Side-chain changes in a nanobody designed against the ifkC RWD domain

An isoleucine in a helix near the target's N-terminus formed the hub of the modelled site, touched by all three complementarity-determining regions (CDRs) of the starting nanobody. The target was the RWD domain of the probable serine/threonine-protein kinase ifkC from Dictyostelium discoideum.

Target sequence: MELEALQAIFNDEFITMDPIIINRNMDTIIEGIKPIRESARFRITIKPYVGDDEKCFVSIYLVVGFPEKYPVVLPSIQVLVNKGLPQKKAIELEEKLIRESQGKIGNIMIFDLCEIAKDFLNEN

Starting nanobody: QGQLVESGGGLVQPGGSLRLSCADAGDTDNTLLMAWYRQAPGKERELVARIYKDGPIYYADFVKGRFTISRDNAKSTLYLQMNSLKPEDTAMYYCARLDYYRGRLKFERYWGQGTRVTVSA

Folding the sequences together gives this model.
């Protein structure tokens, strides 16, 4: 399964998070708010490809949410700056990952998105 | 495929060294990474070190430079050189291989049977 593989690949850089669930069982009716029920949520620390040099000046968090029908429905993808990357570049990376995800509907995709993110960090 | 075979475990005194080997007879064209894991009695399996096909290496924090992972591609063999061994390193050590088949978008994970390492005063 994809989650087990990602955990094996990233180990302590893979952090499980609580899935986002917006429950519609209340009497509250809020037009324009879509129900959200995730099956999983996690964070992966992404760094450029570096050797044994512990001096890493750039890293981001890739925060991913799986809706119930993932991978038939696109995942939630956020890029958060951990260090060194300008916010403008983080937005650029996030948009790139979302665009790439659209071409991968129906398939597991997170490892490939991580590799794209690493390549982006090495080039920027 | 599930043809990982570990060797090199044994009983050693604190401060001693061991070299673990993992023979991998499978086709490695789709191998993404190989790793060593360990499991002490009553504990969950934990990563020790991983090495990617392209060369990057990662170590768990507890390794602190004491262990070295390496791979001999010609012999399809993964190694773990373990130095400055401590009693808390006592565990079953497992070789693992993670393959990614990009044409099928599928991961496959293979484990060895394990080799026992005991560090006892």
């Amino acid at each position: 399964m994809e989650l087990e593989a990602l955990q094996a690949i990233f180990n302590d850089e893979f952090i499980t998070m609580d899935p986002i669930i917006i429950n519609r069982n209340m009497d509250t009716i809020i037009e324009g708010i879509k129900p959200i029920r995730e099956s999983a949520r996690f964070r992966i620390t992404i760094k450029p490809y570096v050797g044994d040099d512990e001096k890493c000046f750039v890293s981001i968090y890739l925060v991913v949410g799986f809706p119930e029908k993932y991978p038939v429905v696109l995942p939630s993808i956020q890029v958060l700056v951990n260090k060194g990357l300008p916010q403008k570049k983080a937005i650029e990376l996030e948009e790139k990952l979302i665009r790439e995800s659209q071409g991968k509907i129906g398939n597991i995709m997170i490892f490939d998105l991580c590799e794209i993110a690493k390549d982006f960090l090495n080039e920027n | 495929q599930g043809q990982l075979v570990e060797s090199g475990g044994g009983l050693v005194q604190p401060g001693g060294s061991l070299r673990l080997s993992c023979a991998d007879a499978g086709d490695t064209d789709n191998t993404l990474l190989m790793a060593w894991y360990r499991q002490a009695p009553g504990k969950e399996r934990e990563l020790v070190a991983r090495i990617y096909k392209d060369g990057p290496i990662y170590y768990a924090d507890f390794v602190k430079g004491r262990f070295t992972i390496s791979r001999d591609n010609a012999k399809s063999t993964l190694y773990l050189q373990m130095n400055s061994l401590k009693p808390e390193d006592t565990a079953m050590y497992y070789c693992a291989r993670l393959d990614y088949y990009r044409g099928r978008l599928k991961f496959e994970r293979y484990w060895g049977q394990g080799t026992r390492v005991t560090v006892s005063a």

Residues are numbered sequentially along each chain, without an antibody scheme. All structures and outcomes were computed rather than measured, and real binding may differ.

The central isoleucine, Ile9, formed a nonpolar patch with target Ala5, Ile108 and Phe111, accompanied by the polar Asn11, Asn107 and Asp112. Each step was made on the best design so far, the incumbent, and compared with it.

Step 1. Taken on its own, Phe107→Asp in CDR3 appeared to disfavor predicted binding strongly. The phenyl ring had rested against target Glu2, Ala5, Ile9, Ile108 and Phe111, whereas the aspartate variant could not be placed reliably. A short, charged side chain probably suited neither the nonpolar patch nor the nearby glutamate. The change was dropped.

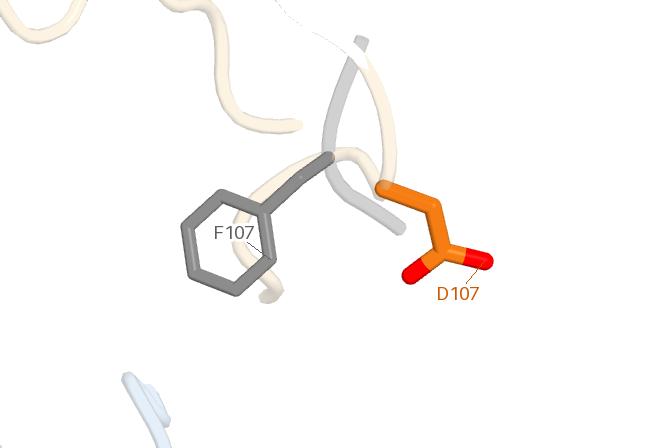
Phe107→Asp, with the earlier binder overlaid on the new pose, the old side chain gray and the new one orange; target residues, otherwise blue, are too distant to appear. These views use one predicted model apiece and draw its polar contacts as dashes; the discussion ignores those that don't recur across predictions.

Step 2. Variant Lys106→Tyr, in CDR3, was predicted to be sharply affinity-lowering. Lysine had only grazed target Ile108, yet with tyrosine the complex had no dependable arrangement. So marginal a contact did not explain the loss, although the ring may have disturbed the loop. Lys106 was retained.

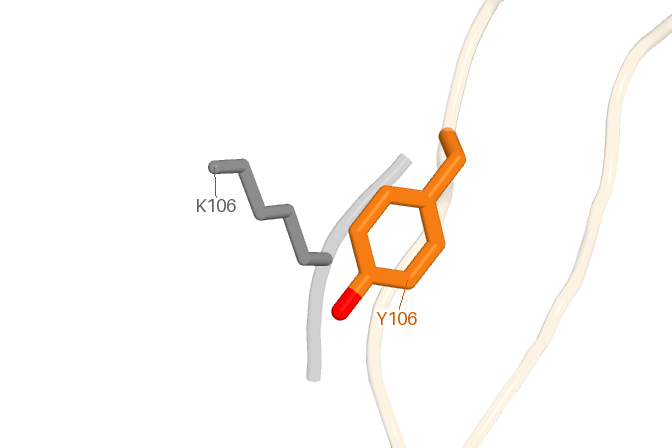
Lys106→Tyr, with the earlier binder overlaid on the new pose and no target residue near enough to draw.

Step 3. The computed reading of Lys106→Arg was probably no real difference in affinity. Arginine brushed target Ile108 as lysine had, consistent with one long, basic side chain standing in for another. Binder Arg50 added hydrogen bonds to the target's Ala8 backbone and to Asn11, against which it also packed, without evident benefit. The incumbent stayed.

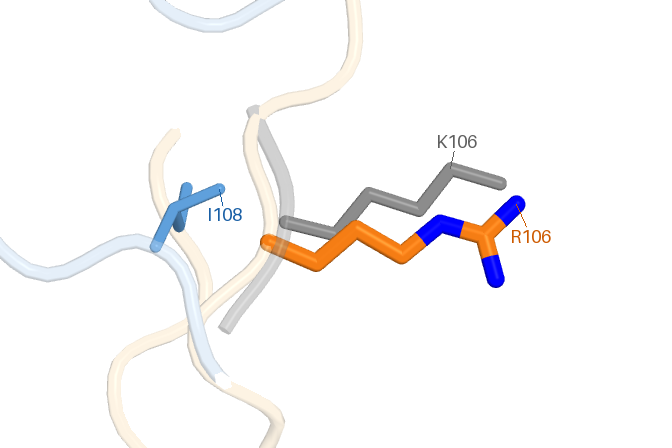
Lys106→Arg beside target Ile108.

Step 4. In isolation, Leu98→Met in CDR3 appeared to disfavor modelled binding. Leucine had lain against target Ala5 and Ile9, and methionine left the binder's placement uncertain. Since both are nonpolar, this position seemed to depend on leucine's branched shape as well as its hydrophobicity. Leucine was kept.

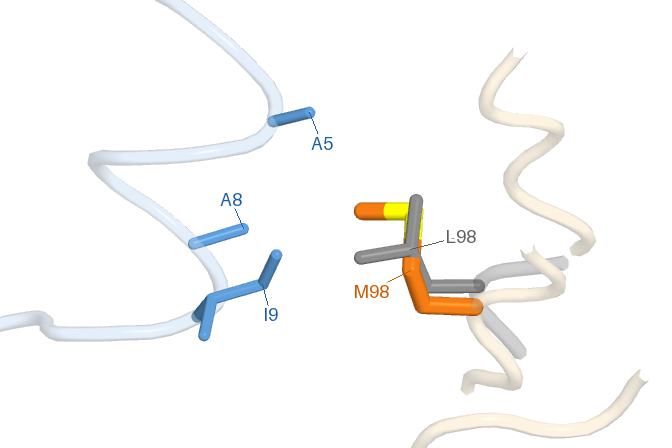
Leu98→Met with target Ala5, Ala8 and Ile9.

Step 5. Variant Leu105→Pro, in CDR3, was predicted to be affinity-enhancing. Leucine had contacted target Asn107, and proline held that contact while also reaching Ile108. Its ring restricts the backbone and may have settled CDR3 against this target loop. The variant became the incumbent.

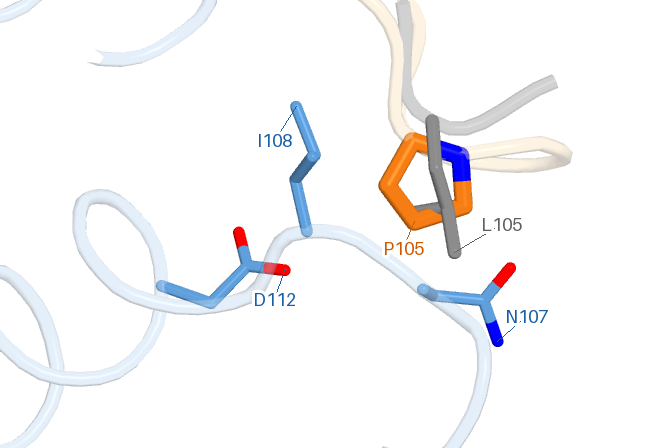
Leu105→Pro with target Asn107, Ile108 and Asp112.

Step 6. For Tyr58→Ala in CDR2, the prediction suggested no real difference in affinity. Tyrosine had made no consistent contact, whereas alanine lay against target Asn11. Binder Leu47 and the Tyr59 backbone also engaged Asn11, and Arg50 gained a hydrogen bond to the target's Ala8 backbone. Binder Pro105, however, lost its contact with Ile108, possibly offsetting these additions. The change was not kept.

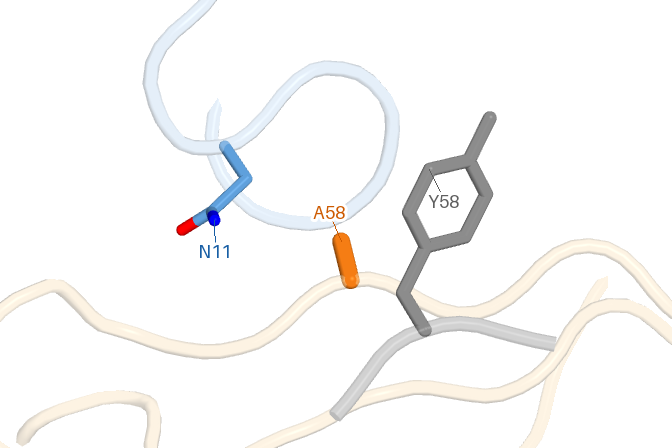
Tyr58→Ala beside target Asn11.

Step 7. Taken together, Arg104→Pro and Arg109→Phe in CDR3 appeared to favor predicted binding. Arg104 had lacked a stable partner, and proline only skimmed target Asn107. Arg109 had lightly touched target Glu4 and Ala8, while phenylalanine packed against both and against Met1 and Ala5. Wider coverage of the helix and a stiffer loop were both plausible causes, but neither change was tested alone. Both were carried forward.

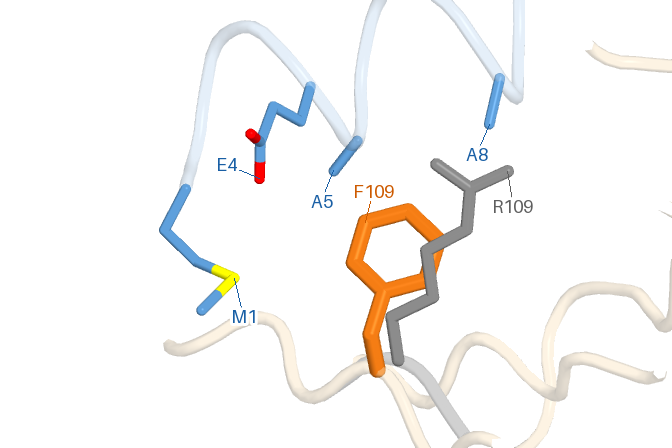
Arg109→Phe with target Met1, Glu4, Ala5 and Ala8.

Step 8. Variant Tyr58→Gln was computed to be affinity-preserving. In this incumbent the tyrosine leaned on target Asn11, and glutamine made only a glancing contact with target Gly51. Binder Tyr52 also stopped packing against Ile9. Neither lost contact seemed essential, and the incumbent stood.

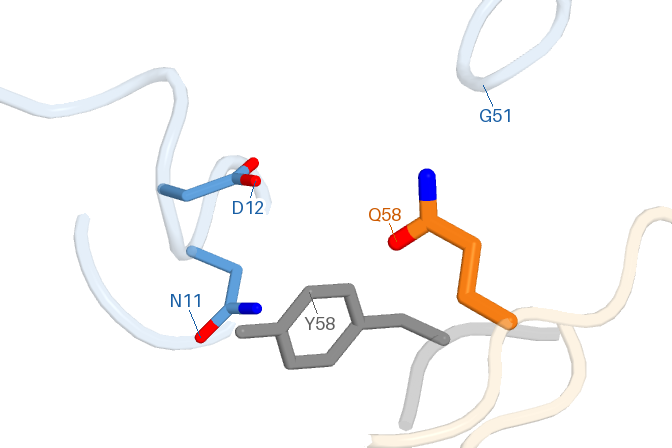
Tyr58→Gln with target Asn11, Asp12 and Gly51.

Step 9. The computed reading of Leu98→Phe with Phe107→Met was probably a large loss in affinity. Both original residues had covered target Ala5 and Ile9, with Phe107 extending to Glu2, Ile108 and Phe111. The double variant found no trustworthy position despite remaining hydrophobic. Shape again seemed to matter, although the two effects could not be separated. Neither change was kept.

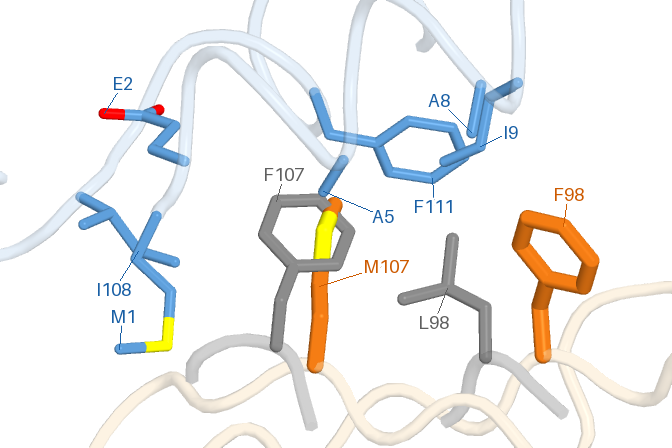
Leu98→Phe and Phe107→Met among target residues including Ala5, Ile9, Ile108 and Phe111.

Step 10. On its own, Tyr52→Leu in CDR2 appeared to favor modelled binding. Tyrosine had packed against target Ile9 and hydrogen-bonded to its backbone, while leucine made no lasting contact. Target Ala8 gained a contact with binder Leu33 and lost one with Phe109. These contacts did not account for the improvement. Leu52 entered the incumbent.

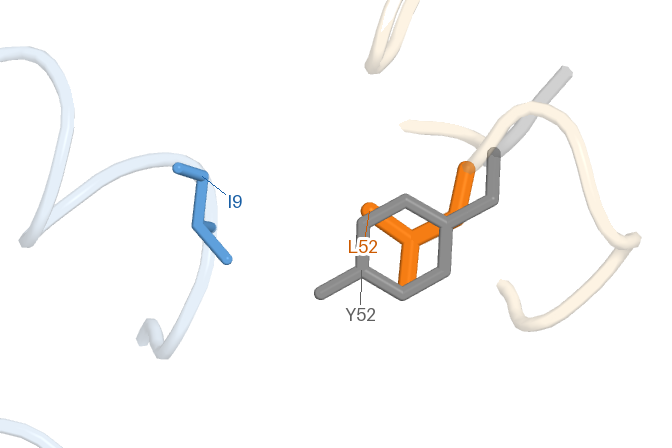
Tyr52→Leu with target Ile9.

Step 11. The variant combining Tyr58→Gly and Lys106→Pro was predicted to be strongly affinity-lowering. Tyr58 had by now rested on target Asn11 and Asp12, and glycine scarcely reached Asn11. Proline sat more firmly on target Ile108 than lysine had, and binder Phe107 gained a contact with Met1. However, target Asp112 lost its salt bridge to Arg102 and its packing with Tyr100, and binder Pro105 parted from Asn107. This suggested a costly shift of CDR3, and the pair was discarded.

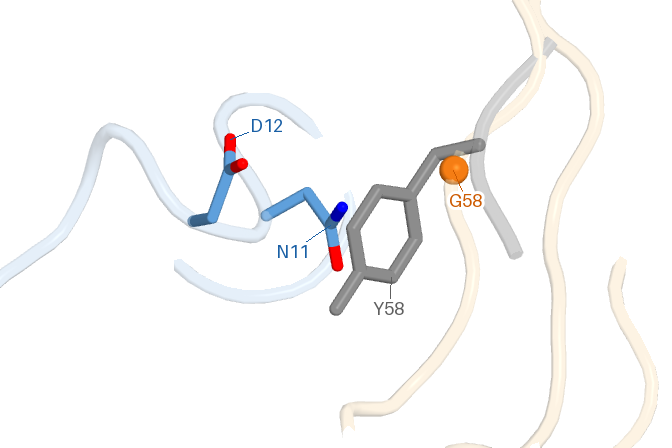
Tyr58→Gly in the double variant, with target Asn11 and Asp12.

Step 12. For Tyr58→Gly alone, the prediction suggested a slight gain in affinity. Packing against target Asn11 and Asp12 gave way to a faint touch on Asn11, and the backbone of binder Tyr59 gained a hydrogen bond to that residue. The same bond had accompanied alanine without benefit, so it was at most a partial explanation. Gly58 was adopted. The result pointed to Lys106→Pro, alone or in combination, as the source of the preceding loss.

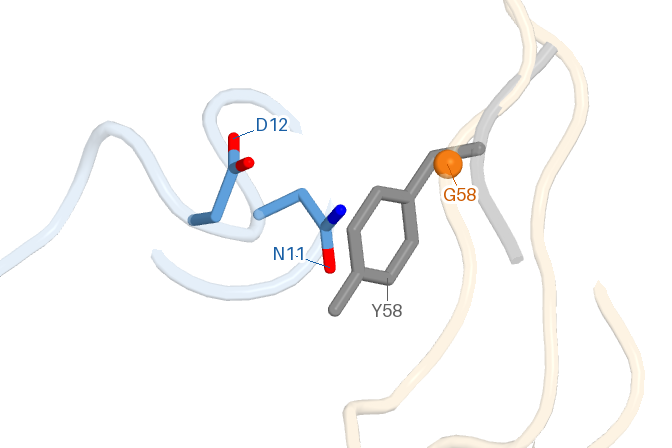
Tyr58→Gly as a single change, with target Asn11 and Asp12.

Step 13. Taken by itself, Leu32→Met in CDR1 appeared binding-neutral in the prediction. Leucine had spanned target Ile9 and Phe111, and methionine kept only Phe111. Other binder residues still covered Ile9, which may have made that contact dispensable. Leu32 remained.

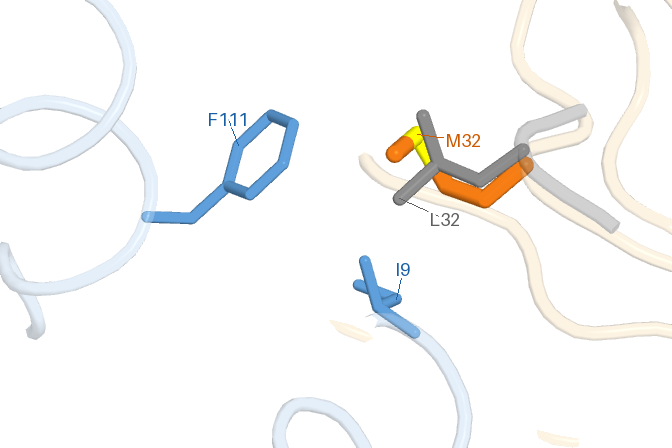
Leu32→Met with target Ile9 and Phe111.

Step 14. The variant pairing Arg50→Glu in CDR2 with Pro105→Phe was computed to be severely affinity-lowering. Arg50 had hydrogen-bonded to the backbone of target Ala8 and Ile9, and Pro105 had lain against Asn107 and Ile108. No reliable binding mode remained. Glutamate cannot donate those bonds and phenylalanine lacks proline's backbone constraint, so either or both could have been responsible. The incumbent was unchanged.

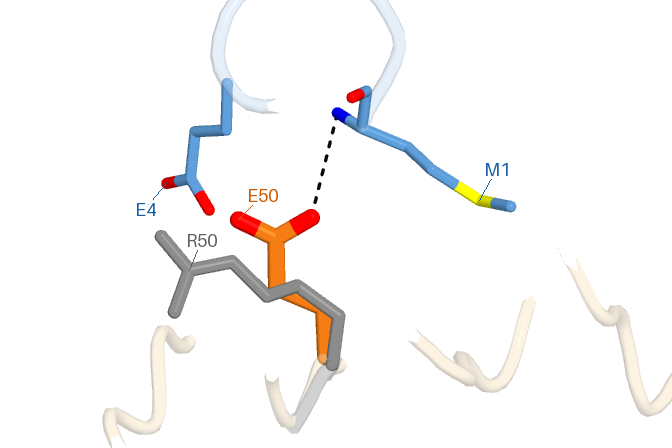
Arg50→Glu with target Met1 and Glu4, the earlier binder overlaid on the new pose.

The best design overall came from step 12 and carried Tyr52→Leu, Tyr58→Gly, Arg104→Pro, Leu105→Pro and Arg109→Phe. It ranked far above the start in predicted binding, and its interface was modelled with confidence.

Final nanobody: QGQLVESGGGLVQPGGSLRLSCADAGDTDNTLLMAWYRQAPGKERELVARILKDGPIGYADFVKGRFTISRDNAKSTLYLQMNSLKPEDTAMYYCARLDYYRGPPKFEFYWGQGTRVTVSA

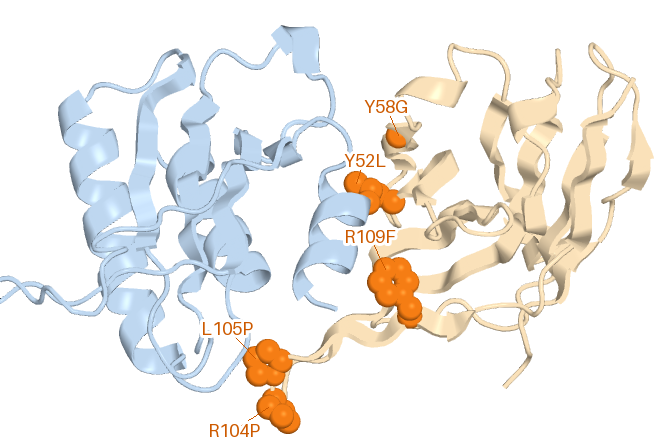
The final complex, with the target pale blue, the binder pale orange and side chains that differ from the start as orange spheres.

The predictions favored a closely fitted nonpolar cover over target Ala5, Ile9, Ile108 and Phe111, built from the binder's aromatic Phe107 and branched Leu98 and flanked by Leu33 and either leucine or methionine at 32. Proline at 105 suited the target's Asn107–Ile108 loop, and Phe109, introduced with Pro104, extended the cover to Met1 and Glu4. The best design's polar contacts ran from Arg50 to the target's Ala8 and Ile9 backbone, from the Tyr59 backbone to Asn11, and from Tyr100 and the basic Arg102 to Asp112.

Elsewhere on the binder, the predictions preferred leucine to tyrosine at 52, marginally preferred glycine at 58, and accepted lysine or arginine at 106. They disfavored aspartate at 107, methionine at 98, and tyrosine or probably proline at 106, as well as Leu98→Phe paired with Phe107→Met and Arg50→Glu paired with Pro105→Phe.